The target is a NIPSNAP domain-containing protein from Gammaproteobacteria, or possibly one domain of it.

Target sequence: MIFQLRQYDIHPGKMLAWIEVFETHIRPLHQRLGMTIHGAWQALDTNTFIWIRGFETEAAIDVLEAAYFGSPERKALGDLPQQLIEKMTITRLTDYDPPSTIS

Starting binder sequence: SEQKRKLFEFAFGTDDEEEGEQQLEKVSKELKKVQKERGGKNFLDDFDIALKRLGFDTKKYDPLVMKRLYKYLAEVDPEFYLMAEI

Here is the predicted structure of the unmutated complex.
């Protein structure tokens, strides 16, 4: 499994609008296309939205992202998500085996 | 990389990575003109228009080709990083 920790700094006053876009359009489209969302959170002390999506393999990322950005649903959103997000950071993650990979 | 060179050969007709990146710089400049003309409301539509203005037939580009072009565009012009990833 390959995971993406996605951190979005949301423009001041825009967090409610962003969450509405995410829950109405982005999450359902990910689920329909077979991309798993492992969690989504609003930060307590900053204007940050954090979520994690997963892929079975690195090769699947390109294929599923192509299906996502090529979909009529994503195209219909236009640049609305980008207008709400000031800055983004992506951290790539994978599972670990506890004993021999920690040292 | 080999994947990047193969993409550039298919999309731009060059197997030279530097020439392909120079072509993406031209696409970046044209894309900014398209965004200014159209109000910058839809990156994906504006990207398609920019490619067409530069003489490329985007009907030949499947979604995987387009997605890879978005990603490499953001490498040559980081202004588009947010647009390419969201």
């Amino acid at each position: 499994m390959i995971f993406q920790l996605r951190q979005y700094d949301i423009h001041p006053g825009k967090m409610l609008a962003w969450i509405e876009v995410f829950e109405t359009h982005i999450r359902p489209l990910h689920q329909r296309l077979g991309m798993t969302i492992h969690g989504a959170w609003q930060a307590l002390d900053t204007n940050t939205f954090i979520w994690i999506r997963g892929f079975e393999t690195e090769a699947a990322i390109d294929v599923l992202e192509a299906a996502y950005f090529g979909s009529p649903e994503r195209k219909a959103l236009g640049d609305l998500p980008q207008q709400l997000i000031e800055k983004m950071t992506i951290t790539r993650l994978t599972d670990y085996d506890p004993p021999s990979t920690i040292s | 990389s080999e994947q990047k060179r193969k993409l550039f050969e298919f999309a731009f007709g060059t197997d030279d990575e530097e020439e392909g990146e120079q072509q993406l710089e031209k696409v970046s400049k044209e894309l900014k003109k398209v965004q200014k003309e159209r109000g910058g409301k839809n990156f994906l539509d504006d990207f398609d228009i920019a490619l067409k203005r530069l003489g490329f037939d985007t009907k030949k580009y499947d979604p995987l080709v387009m997605k890879r072009l978005y990603k490499y565009l953001a490498e040559v012009d980081p202004e588009f990083y947010l647009m390419a990833e969201i």

All structures and binding effects here are computed estimates that only experiments could confirm.

## Round 1: Pro63→Ile

Each round is compared with the parent sequence, the best design so far. The binder's Pro63, in helix 4, rests against the target's Ala66. Does Pro63→Ile make the association less stable?

Yes, it is predicted to be far less stable. Ile63 keeps Ala66 and reaches the target's Gly70, but the binder's Asn42 loses the target's Gly78 and Asp79. Replacing the rigid proline may shift how the binder sits.

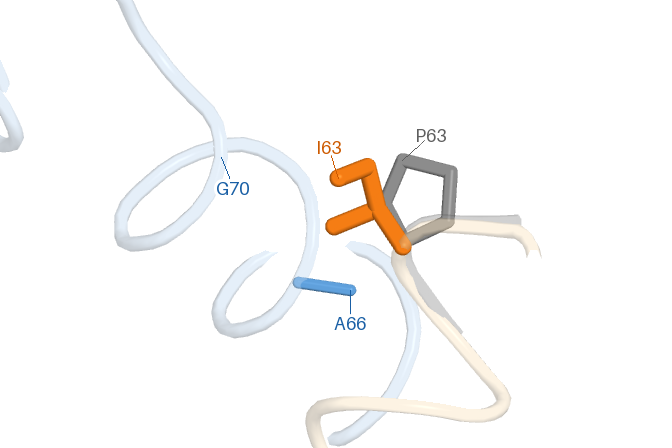
Pro63→Ile beside the target's Ala66 and Gly70, with the old side chain gray, the new one orange and target residues blue. In every panel, a dashed line is a polar contact in that particular model; the description keeps to bonds found in a majority of the models.

## Round 2: Ala84→Arg

The binder's Ala84, in helix 5, only grazes the target's Phe69. Should Ala84→Arg be a priority when choosing binders to make?

No, predicted binding falls steeply. The variant has no reliable placement on the target, so its contacts cannot be read. A long, charged side chain may not fit where alanine does.

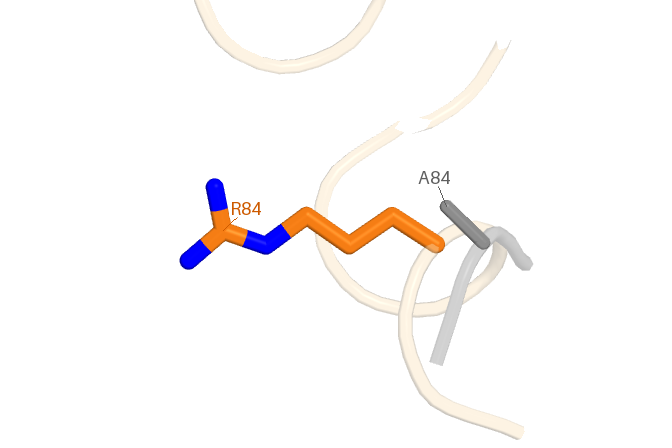
Ala84→Arg, with no target residue close enough to be drawn.

## Round 3: Lys67→Met

The binder's Lys67, in helix 4, forms salt bridges with the target's Asp62 and Glu65 and lies against Glu65 and Ala66. Does Lys67→Met give the target a stronger partner?

No, a weaker one is predicted. Met67 touches the target's Ala66 and Phe69 but cannot pair with the acids, and the binder's Asn42 loses its hold. Either loss could matter in this parent, apparently outweighing new salt bridges from the binder's Lys41 and Lys71.

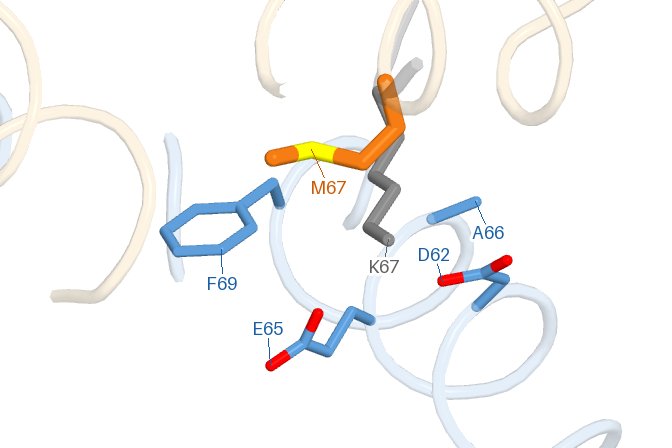
Lys67→Met with the target's Asp62, Glu65, Ala66 and Phe69.

## Round 4: Asn42→Met

The binder's loop residue Asn42 hydrogen-bonds to the backbone of the target's Lys75, nestles against Gly78 and bonds to Asp79 through its own backbone. What would you expect from Asn42→Met?

Expect much weaker binding. Met42 merely brushes Lys75, and the binder's neighboring Phe43 also loses its backbone bond to Asp79. Asparagine's short, polar side chain probably helps seat the whole loop.

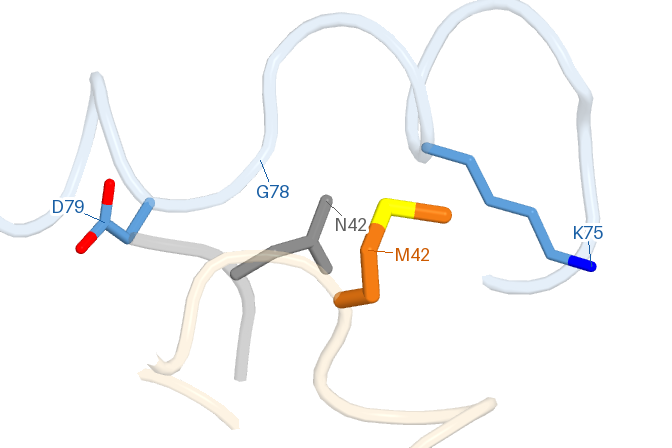
Asn42→Met with the target's Lys75, Gly78 and Asp79.

## Round 5: Pro63→Leu

The parent sequence still has Pro63 against the target's Ala66. Would swapping it for the Pro63→Leu variant improve our binder?

No, it is a predicted setback, though milder than with isoleucine. Leu63 also touches the target's Ala66 and Gly70, while the binder's Asn42 lets go of the target's Lys75 and Gly78. Both substitutions disturb that loop, suggesting that proline's shape matters more than extra hydrophobic contact.

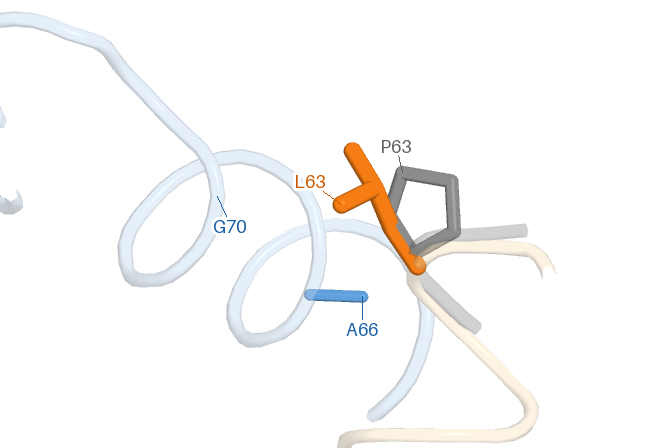
Pro63→Leu beside the target's Ala66 and Gly70.

## Round 6: Lys67→Glu

The binder's Lys67 pairs with the target's Asp62 and Glu65. Does reversing its charge with Lys67→Glu destabilize the association?

Yes, the computed association is much less stable, and the variant finds no dependable binding position. Repulsion from the target's acidic patch is the likely reason.

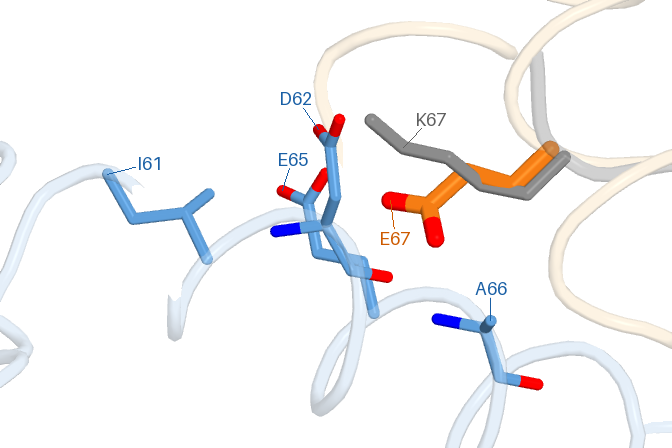
Lys67→Glu, laid onto the parent's pose, with the target's Ile61, Asp62, Glu65 and Ala66.

## Round 7: Lys67→Tyr

Besides its salt bridges, the binder's Lys67 leans on the target's Glu65 and Ala66. Does the aromatic substitution Lys67→Tyr deserve priority?

No, predicted binding falls. Tyr67 spreads across the target's Asp62, Glu65, Ala66 and Phe69, but the salt bridges go, as do the backbone bonds from the binder's Asn42 and Phe43 to the target's Asp79. In this parent, broader contact seems not to repay those losses.

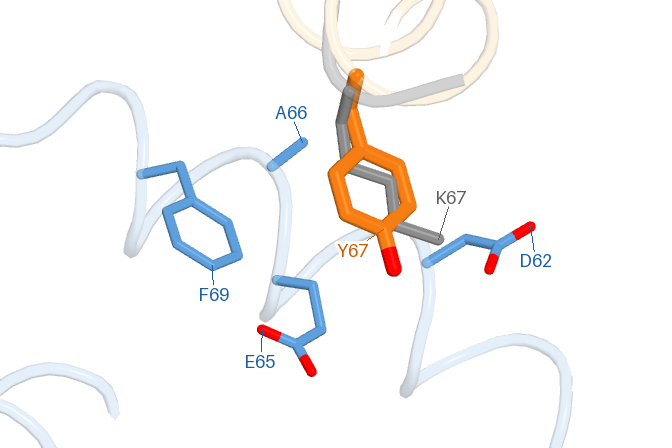
Lys67→Tyr with the target's Asp62, Glu65, Ala66 and Phe69.

## Round 8: Ile86→Met

The binder's last residue, Ile86, sits among the target's Tyr8, Gln82, Ile85 and Met88, and its backbone hydrogen-bonds to Arg74. Does Ile86→Met make a stronger partner?

No, it is modelled as a weaker one. Met86 keeps those contacts and reaches the target's Trp18, while the binder's Asn42 slips off the target's Gly78. The local contacts do not explain the decline, though flexible methionine may cost more to hold still than branched isoleucine.

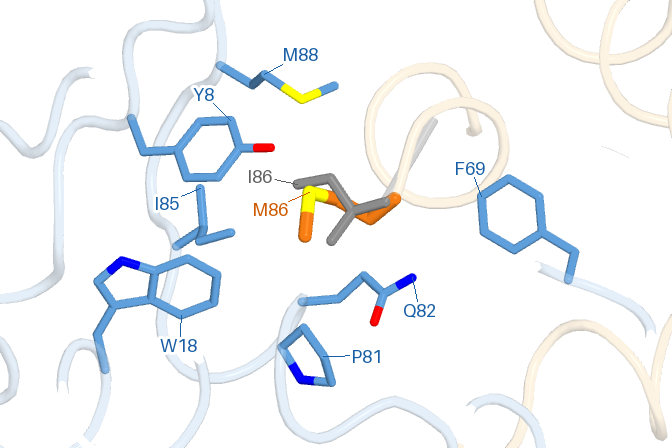
Ile86→Met among the target's Tyr8, Trp18, Phe69, Pro81, Gln82, Ile85 and Met88.

## Round 9: Gln3→Arg

The binder's Gln3, in helix 1, makes only glancing contact with the target's Asp62. What would you expect if Gln3→Arg were applied?

Expect roughly unchanged binding, so the parent sequence stays. Arg3 forms a salt bridge with Asp62, and the binder's Lys71 gains one with the target's Glu65. Asp62 already pairs with the binder's Lys67 and Arg68, so another partner may add little.

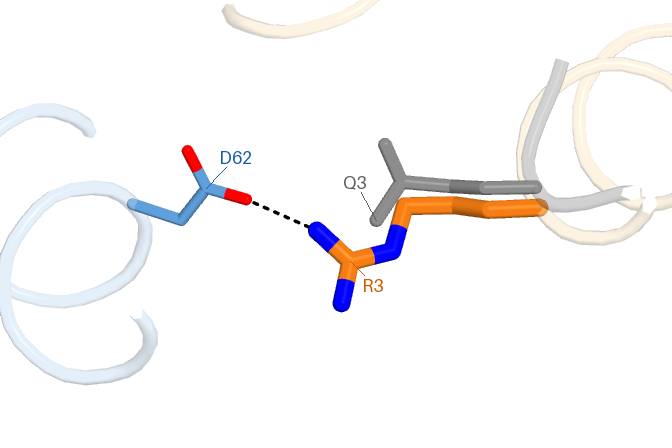
Gln3→Arg near the target's Asp62.

## Round 10: Met83→Phe

The binder's Met83, in helix 5, lies against the target's Asp79 and Gln82. Would the Met83→Phe variant improve on the parent?

Yes, it is a predicted improvement and becomes the parent sequence. Phe83 touches the same residues, and the binder's Leu44 gains contact with the target's Lys75. A flat, rigid ring may fit this surface more snugly than methionine does.

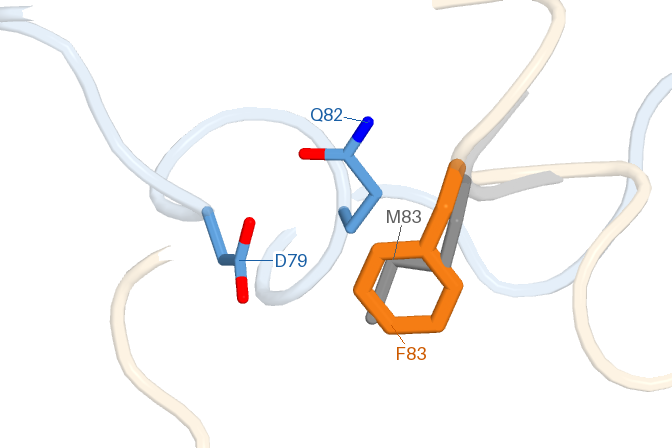
Met83→Phe against the target's Asp79 and Gln82.

## Round 11: Lys67→Tyr with Phe83

In the new parent, the binder's Lys67 forms a salt bridge with the target's Glu65 and also touches Ala66 and Phe69. Does Lys67→Tyr make this association less stable?

Yes, markedly so in the prediction. Tyr67 reaches the target's Asp62 and hydrogen-bonds to Glu65, but the binder's Asn42, Leu44 and Pro63 lose contact with the target's Gly78, Lys75 and Ala66, respectively. Accommodating the ring may unsettle the wider interface in this parent.

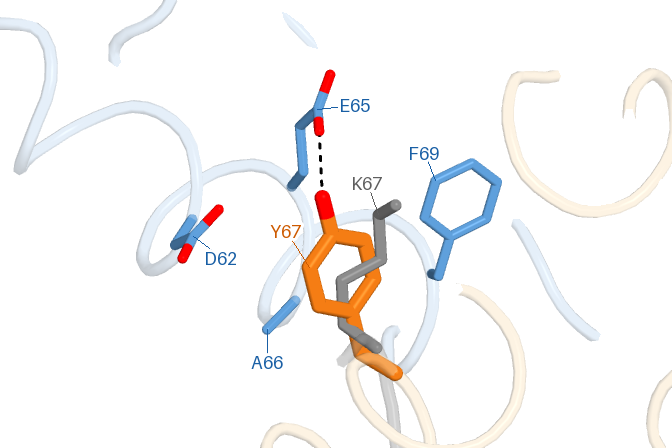
Lys67→Tyr in the Phe83 parent, with the target's Asp62, Glu65, Ala66 and Phe69.

## Round 12: Phe83→Trp

The binder's Phe83 rests on the target's Asp79 and Gln82. Should the larger ring of Phe83→Trp go high on the list to make?

No, computed binding drops. Trp83 still touches Gln82 but trades close packing against Asp79 for a hydrogen bond. With phenylalanine ahead of both methionine and tryptophan, the site seems to prefer a ring of moderate size.

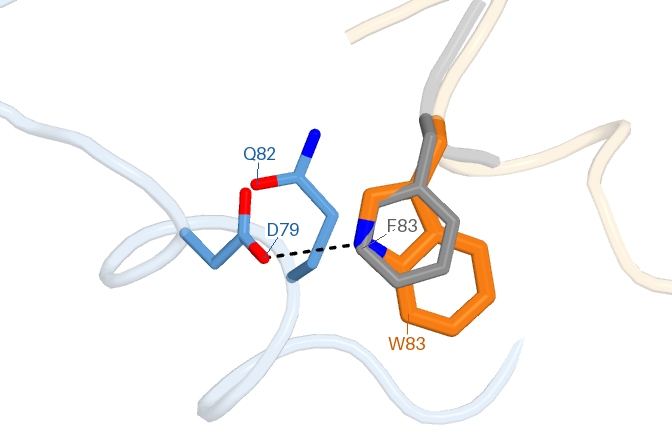
Phe83→Trp against the target's Asp79 and Gln82.

## Round 13: Glu85→Gln

The binder's Glu85, in helix 5, touches the target's Met88 and Ile90, bonds through its backbone to Arg6 and lies near the like-charged Glu65. Does Glu85→Gln offer the target a stronger partner?

No, the prediction is a weaker one. Gln85 keeps the packing and backbone bond and removes the apparent repulsion, so its contacts leave the result unexplained. Glutamate's charge may be useful near the target's positive Arg6.

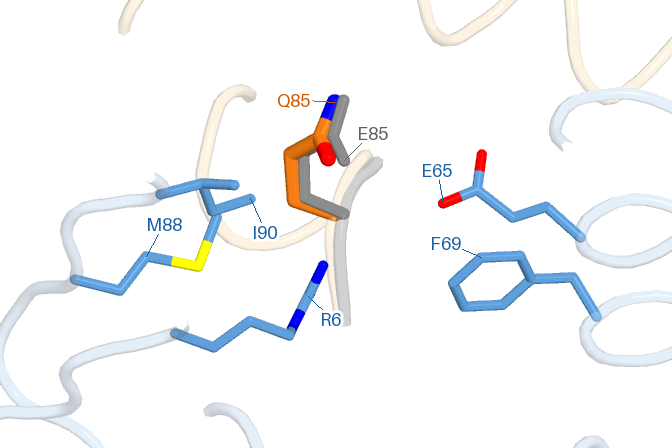
Glu85→Gln with the target's Arg6, Glu65, Phe69, Met88 and Ile90.

## Round 14: Gln35→Arg

The binder's Gln35, in helix 2, has no lasting contact with the target. What would you expect from Gln35→Arg?

Expect stronger binding, and this variant becomes the parent sequence. Arg35 reaches the target's Asp79 and forms a salt bridge. The binder's Lys41, Asn42 and Phe43 already hold Asp79 through their backbones, so a positive partner probably reinforces that anchor.

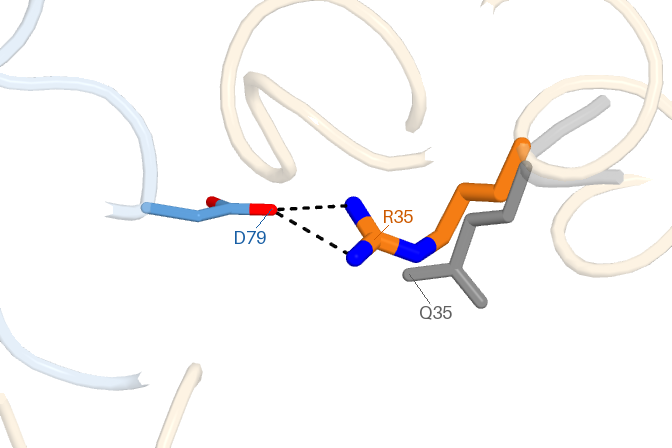
Gln35→Arg with the target's Asp79.

## Round 15: Asn42→Arg

The binder's Asn42 still hydrogen-bonds to the target's Lys75 and Asp79 and fits against Gly78. Would swapping in Asn42→Arg be an improvement?

No, it is a setback in the model. Arg42 keeps the hydrogen bonds but loses Gly78, and the binder's Leu44 parts from the target's Lys75. As with methionine, a long side chain seems unable to reproduce asparagine's close fit.

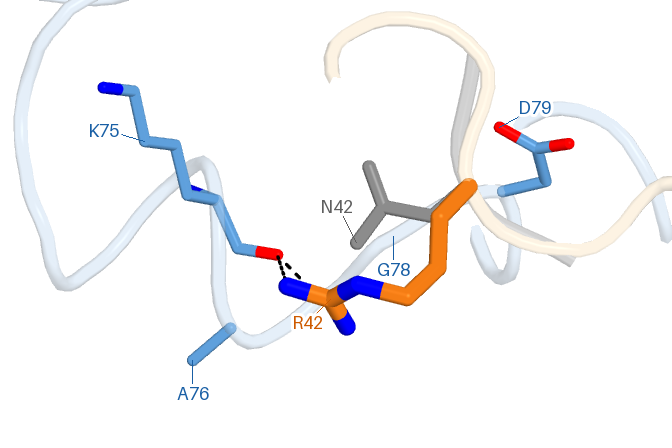
Asn42→Arg with the target's Lys75, Ala76, Gly78 and Asp79.

## Round 16: Lys67→Tyr with Arg35 and Phe83

The binder's Lys67 still pairs with the target's Glu65 and touches Ala66 and Phe69. Does Lys67→Tyr destabilize the association with Arg35 present?

No, predicted stability is about the same, and the parent sequence is kept. Tyr67 gives up the salt bridge and adds contact with the target's Asp62, while the binder's Tyr70 loses the target's Phe69. This time the loop around the binder's Asn42 keeps its contacts, perhaps steadied by Arg35. A substitution's cost can depend on the rest of the sequence.

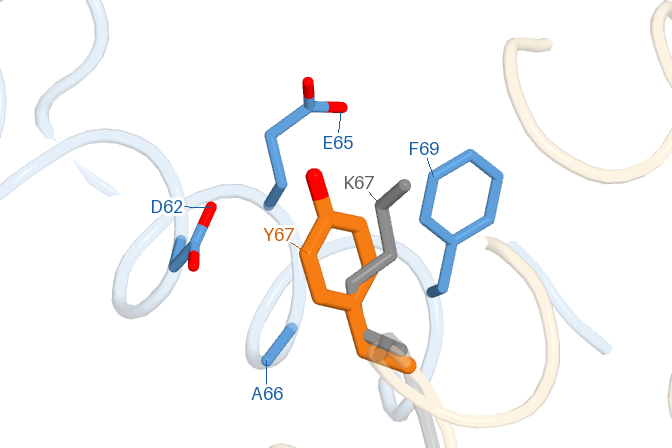
Lys67→Tyr in the Arg35 and Phe83 parent, with the target's Asp62, Glu65, Ala66 and Phe69.

## Round 17: Lys26→Glu

The binder's Lys26, in helix 2, makes no consistent contact with the target. Is Lys26→Glu worth prioritizing?

There is no particular reason to, since predicted binding is essentially unchanged, and the parent stays. Glu26 does not engage the target either, which probably explains why this charge reversal is tolerated.

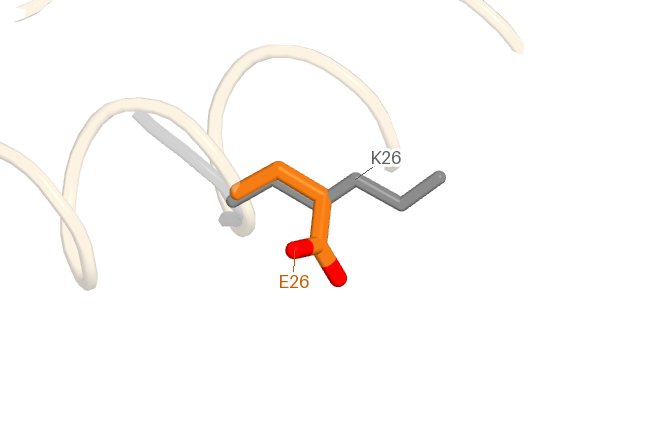
Lys26→Glu, with no target residue near enough to be drawn.

## Round 18: Ala84→Trp

The binder's Ala84 just skims the target's Phe69. Does Ala84→Trp give the target a stronger partner?

No, a far weaker one is predicted. Trp84 gets no better purchase on Phe69. The binder's Glu85 and Ile86 gain contacts, but its Asn42, Tyr70 and Leu82 lose interactions with the target's Asp79, Phe69 and Gln82, respectively. Together with arginine, this suggests there is little room here for bulk.

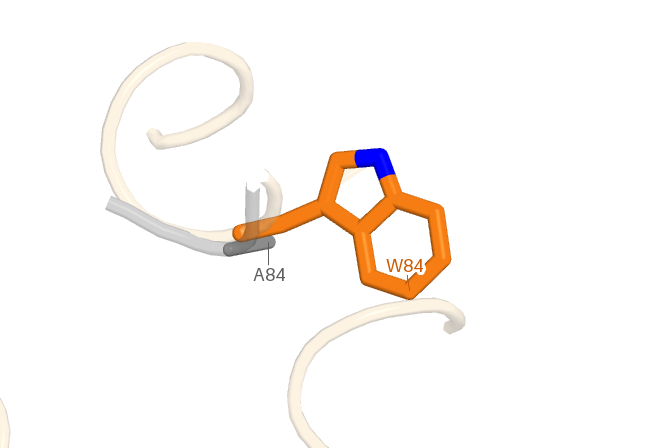
Ala84→Trp, with no target residue within drawing range.

## What this target wants

The best design carries Met83→Phe and Gln35→Arg. It is predicted to bind far better than the starting binder, with a confidently modelled interface.

Final binder sequence: SEQKRKLFEFAFGTDDEEEGEQQLEKVSKELKKVRKERGGKNFLDDFDIALKRLGFDTKKYDPLVMKRLYKYLAEVDPEFYLFAEI

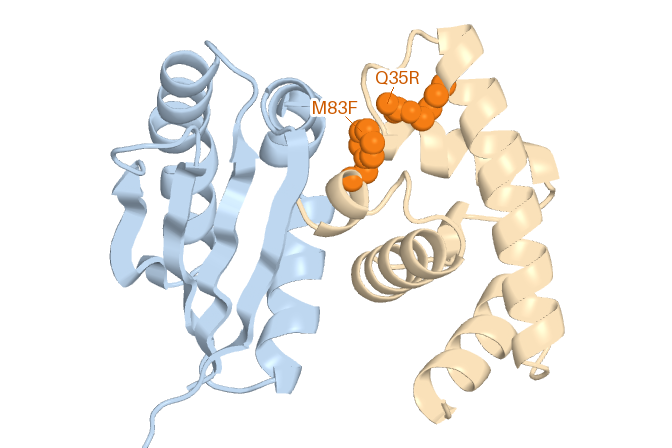
The final complex, with the target pale blue, the binder pale orange and the side chains that differ from the start as orange spheres.

The predictions favor a firm hold around the target's Asp79. The binder supplies backbone hydrogen bonds from positions 41 to 43, a short, polar asparagine at 42, a positive arginine at 35 and a medium-sized phenylalanine ring at 83.

Along the target's helix from Asp62 to Phe69, they favor proline at binder position 63 and lysine at 67, where tyrosine draws level only once Arg35 is present. The binder's Leu44, Leu64 and Tyr70 add packing and Arg68 adds a salt bridge, though none of these was varied.

Near the target's strands, the binder's Tyr81, Leu82, Glu85 and Ile86 gather around the target's Met88. Here the predictions favor a small alanine at binder position 84, a negative glutamate at 85 and a branched isoleucine at 86.

They disfavor long side chains at binder position 42, larger hydrophobic ones at 63, negative charge at 67, tryptophan at 83 and bulk at 84. Above all, they favor keeping the binder's Asn42 loop seated, since new contacts elsewhere repeatedly fail to make up for disturbing it.